Interviewer: The target is a DUF4440 domain-containing protein from Burkholderiaceae, possibly just one domain of it: MNAVAERSPALVAPDAQTLSRLRDLDAAMLALPQTEIAIDHLIHGGMYARTAHVPADQLVSGALLHRATVLVISGDVTVFTGTDAVRLTGFHILPGSAGRKQLFRTHTETHMTMVLRSDAQSVDEAEHEFTSEPELLMKSAGSVTITGEKA

The starting binder is a nanobody, numbered sequentially: QVQLVESGGGSVQAGGSLRLSCVASGDNFIFELMGWFRQAPGKEREGVAALMDGSSTKYYADSVKGRFTVSLDNAKNTVYLQMNSLKPEDTALYYCAALALRERSKSIWDIFDYWGQGTQVTVSA

Where does it sit?

Designer: Its CDR2 lies against target strand residues D57, Q58 and L59, while CDR3 covers target F80, G82 and A85. Binder E32 forms a salt bridge with target R105, and framework F37 rests on target A28 in a helix. All structures and outcomes here are model predictions, untested by experiment.

Interviewer: What do D53N and L101V do?

Designer: Binder D53 makes a backbone hydrogen bond to target R105, and L101 packs against target F80. Predicted affinity is about the same, so the start remains the incumbent, our best design so far. N53 only grazes R105, but V101 still reaches F80, which may explain the tolerance.

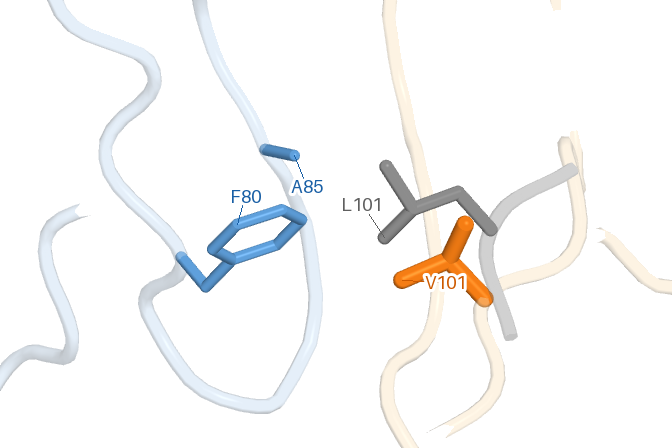
L101V beside target F80 and A85, with the old side chain gray, the new one orange and target residues blue. Dashes in these pictures mark polar contacts in a single prediction; the discussion ignores those that don't recur across predictions.

Interviewer: And I108F with D113A?

Designer: Both are in CDR3, where I108 has no consistent contact and D113 skims target L25. Predicted affinity is much higher, and both mutations carry forward. F108 lies against target D84, binder R104 gains a hydrogen bond to target T83's backbone, and binder S55 and T57 bond to target D57. The ring may help seat CDR3, while alanine removes a charge beside a hydrophobic residue.

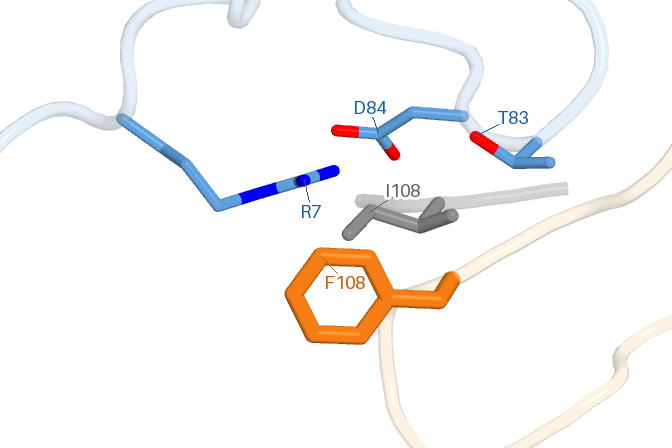
I108F near target R7, T83 and D84, with the old binder laid onto the new pose.

Interviewer: What about M52L and L99I?

Designer: M52, in CDR2, touches target D57, Q58 and R105; L99, in CDR3, touches target L25. The pair gives higher predicted affinity and joins the incumbent. L52 trades Q58 for target L59, and I99 adds target M29. Either could be improving the hydrophobic fit.

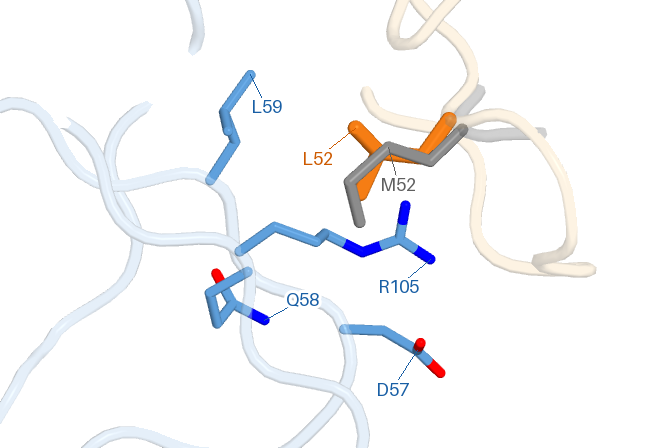
M52L among target D57, Q58, L59 and R105.

Interviewer: Next, E32D and F108Y?

Designer: E32, in CDR1, meets target F80 and pairs with R105, while F108 rests on target D84. Predicted affinity is much lower. D32 keeps the salt bridge but loses F80, and Y108 shifts to target T83. Binder R104 and S107 lose hydrogen bonds to target T83 and R7. The shorter acid or the added hydroxyl may disturb the fit.

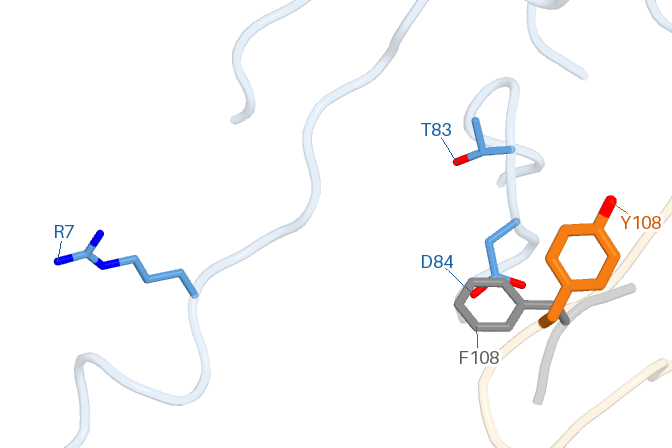
F108Y near target R7, T83 and D84.

Interviewer: How does S55D with F108V fare?

Designer: Binder S55 sits against target D57, and F108 against target D84. Again, predicted affinity is far lower. D55 has no lasting contact, and V108 hardly reaches target T83. Aspartate may be repelled by D57, and valine is probably too small to replace the ring.

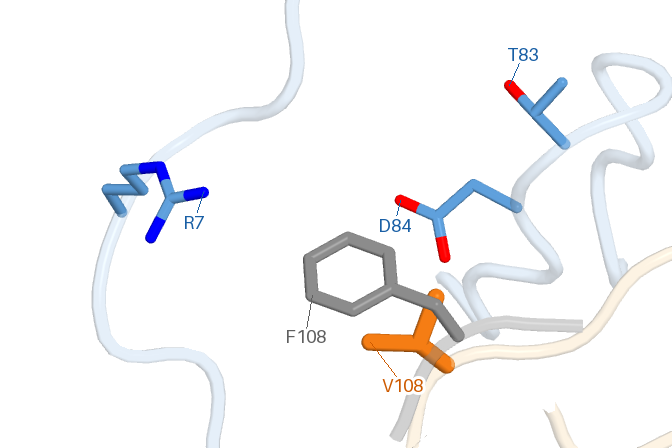
F108V near target R7, T83 and D84.

Interviewer: Suppose S55D comes with L52Y?

Designer: L52 contacts target D57, L59 and R105, and S55 shares D57. This trial's predicted affinity is also much lower. Both positions lose D57, and binder D53 loses its bond to R105. A bulky ring and an extra negative charge plausibly unsettle CDR2.

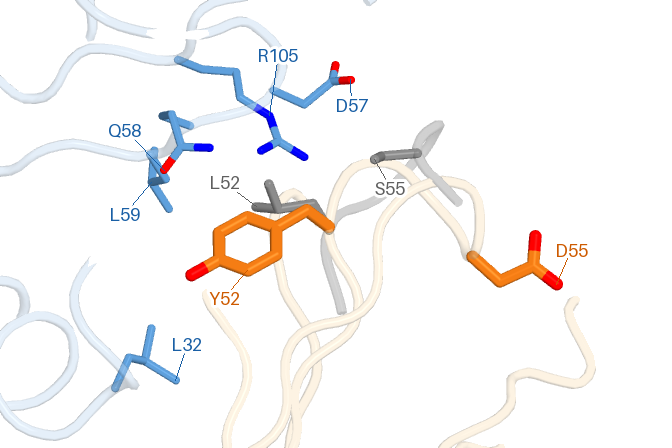
L52Y and S55D near target D57, L59 and R105.

Interviewer: What happens with S107R and D110E?

Designer: In CDR3, S107 makes a backbone hydrogen bond to target R7, and D110 a salt bridge with target R21. Predicted affinity hardly changes, and the incumbent stays. Both interactions survive, presumably because one uses backbone and the other keeps its charge.

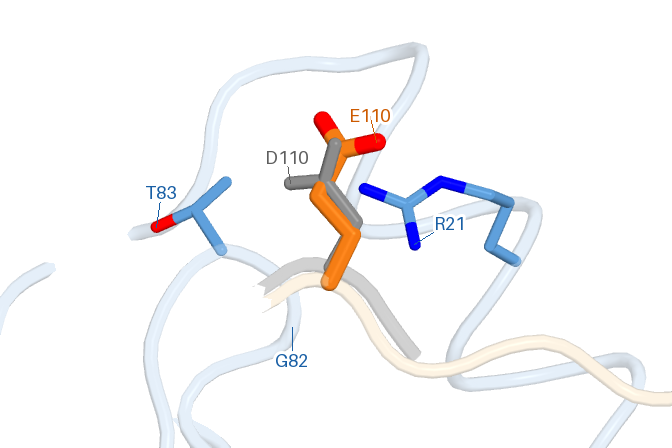
D110E beside target R21, G82 and T83.

Interviewer: And tyrosines at two positions, L52Y and I111Y?

Designer: L52 touches target D57, L59 and R105. I111, in CDR3, nestles against target L25, F80 and G82, with backbone hydrogen bonds to R21 and G82. The result is much lower predicted affinity. Y52 actually gains contacts, including a bond to L59's backbone. Y111 reaches target L103 but loses both hydrogen bonds, and binder R104, S107 and W109 lose bonds too. The larger ring may displace CDR3, though neither mutation is isolated.

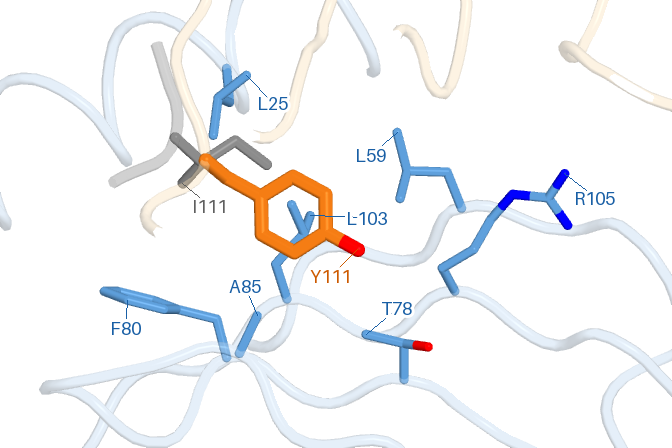
I111Y among target L25, F80 and L103.

Interviewer: What of L52M and S107D?

Designer: L52 lies on target D57, L59 and R105, and S107 bonds to target R7. Predicted affinity is essentially unchanged, so neither is kept. M52 retains those contacts and adds target Q58, while D107 keeps the backbone bond. Methionine seems a workable substitute for leucine.

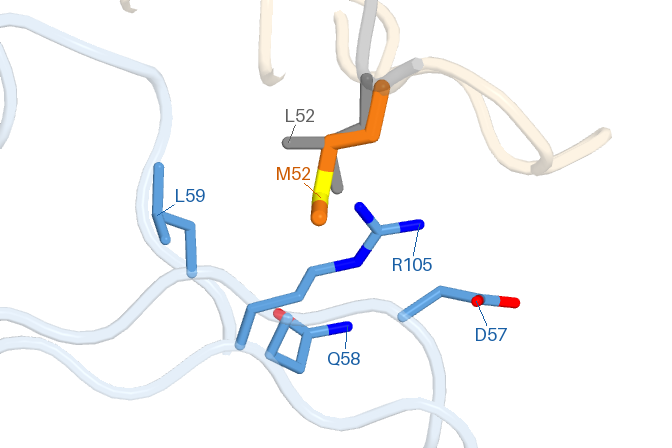
L52M among target D57, Q58, L59 and R105.

Interviewer: And L52P with S107T?

Designer: They replace the same leucine and serine, with the same contacts. Here predicted affinity is far lower. T107 still bonds to target R7, but P52 only brushes target R105. Proline is the likelier cause, since it has little reach and constrains the backbone.

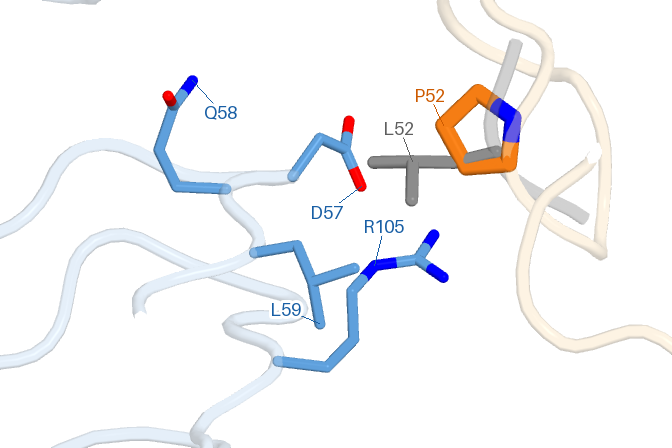
L52P near target D57, Q58, L59 and R105.

Interviewer: How about D53E and R104N?

Designer: Binder D53 has its backbone bond to target R105, and binder R104 bonds to target T83's backbone. Predicted affinity stays level, as does the incumbent. E53 keeps its bond, while N104 scarcely meets T83, suggesting that the arginine's bond is dispensable.

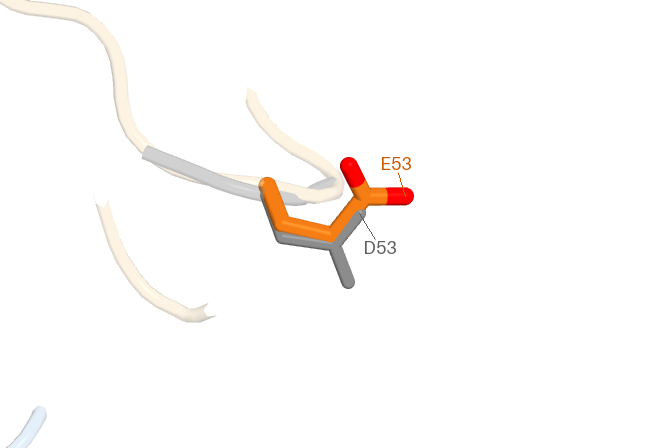
D53E, with no target residue close enough to be drawn.

Interviewer: What do Y59Q and I99V change?

Designer: Binder Y59, in CDR2, bonds to target D57's backbone, and I99 touches target L25 and M29. There is no appreciable change in predicted affinity, and neither carries forward. Q59 loses the bond and skims target T35; V99 keeps only L25. The lost contacts apparently contribute little.

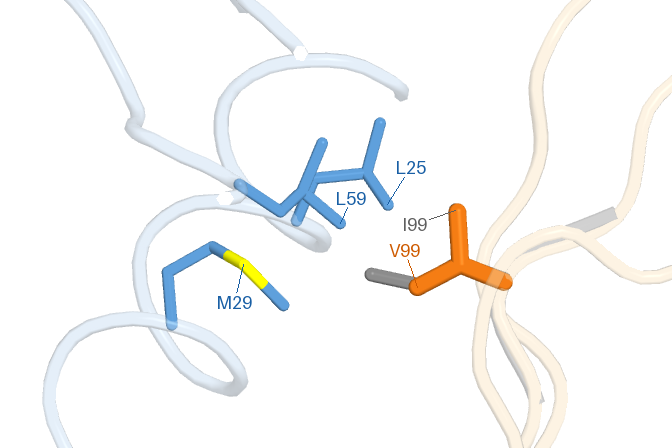
I99V near target L25, M29 and L59.

Interviewer: And D53N with A113V?

Designer: D53 bonds through backbone to target R105, and A113 lies against target D24 and L25. Predicted affinity is higher, making this the incumbent. Both positions keep the same partners, so the contacts don't explain the gain. Valine may fill the space by the helix better; D53N made no evident difference alongside L101V, but that doesn't isolate it.

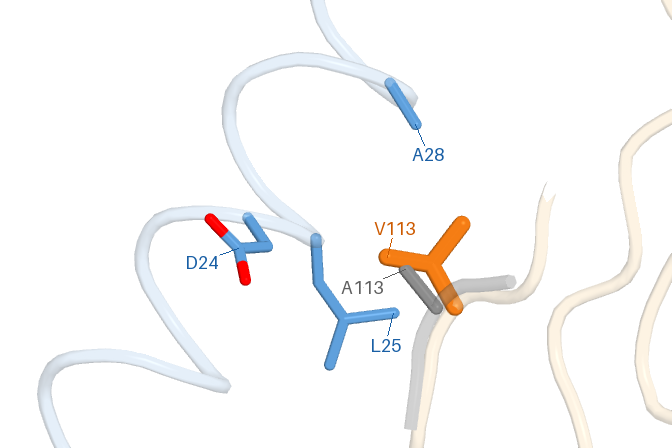
A113V beside target D24, L25 and A28.

Interviewer: What about L101I and F108I?

Designer: L101 covers target F80 and A85, while F108 now touches target R7 and D84. Predicted affinity is lower. I101 loses A85, I108 merely grazes target T83, and binder R104 and S107 lose their hydrogen bonds. Since valine was tolerated at 101, losing the ring seems the likelier cause.

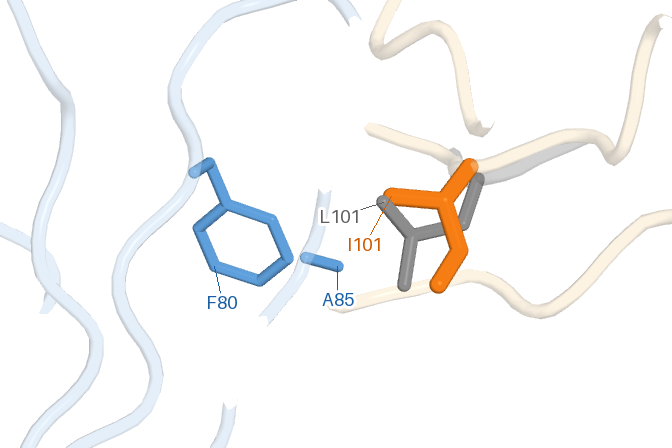
L101I beside target F80 and A85.

Interviewer: Then Y59D and D110T?

Designer: Binder Y59 bonds to target D57's backbone, and D110 pairs with target R21. These give much lower predicted affinity. Both interactions vanish, and binder R104, S107 and F108 lose contacts too. Glutamine at 59 and glutamate at 110 were tolerated, so I suspect the missing salt bridge, although a new acid at 59 could also hurt.

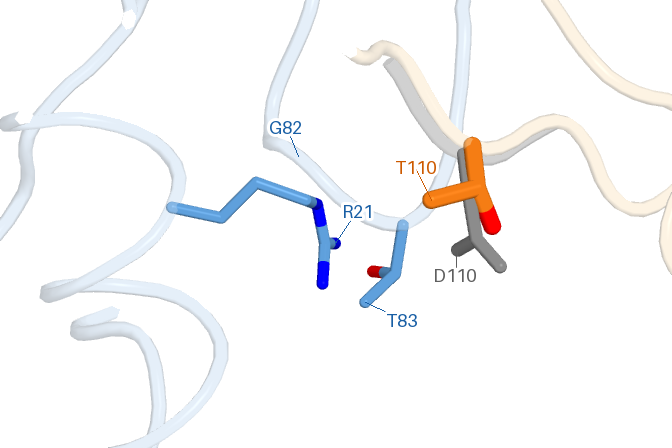
D110T near target R21, G82 and T83.

Interviewer: And L52K with V113F?

Designer: L52 rests on target D57 and R105, and V113 on target D24 and L25. Predicted affinity is far lower, and the pose is too uncertain to assign contacts. Lysine might be repelled by R105, or phenylalanine might crowd the helix, but both are guesses.

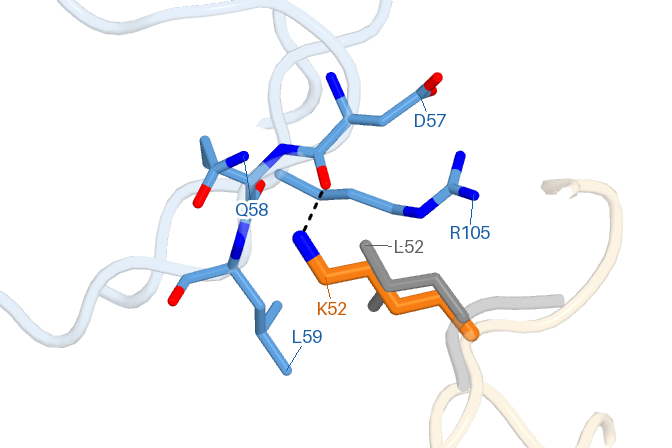
L52K near target D57, Q58, L59 and R105.

Interviewer: Which design is best overall?

Designer: The incumbent carrying M52L, D53N, L99I, I108F and D113V relative to the start. Its predicted affinity is much higher than the start's, and its interface is confidently modelled: QVQLVESGGGSVQAGGSLRLSCVASGDNFIFELMGWFRQAPGKEREGVAALLNGSSTKYYADSVKGRFTVSLDNAKNTVYLQMNSLKPEDTALYYCAAIALRERSKSFWDIFVYWGQGTQVTVSA

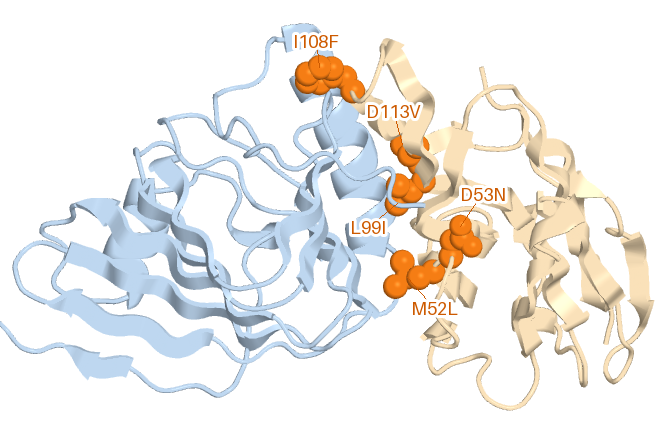
The final complex, with the target pale blue, the binder pale orange and side chains differing from the start as orange spheres.

Interviewer: So what does this target want from a binder?

Designer: With the caution that every trial pairs mutations, the predictions favor a CDR3 that combines hydrophobic packing with backbone hydrogen bonds. That means phenylalanine at 108 against target R7 and D84, an acid at 110 for target R21, and isoleucine at 111 against target L25, F80 and G82. Modest aliphatic side chains suit 99, 101 and 113, facing the target's helix and F80.

Around target D57 and R105, they favor leucine or methionine at binder 52, serine at 55 and glutamate at 32. Binder positions 53 and 107, which bond through backbone, are more permissive.

They argue against tyrosine, proline or lysine at 52, aspartate at 55, replacing F108, removing the acid at 110, and aromatic bulk at 111 or 113.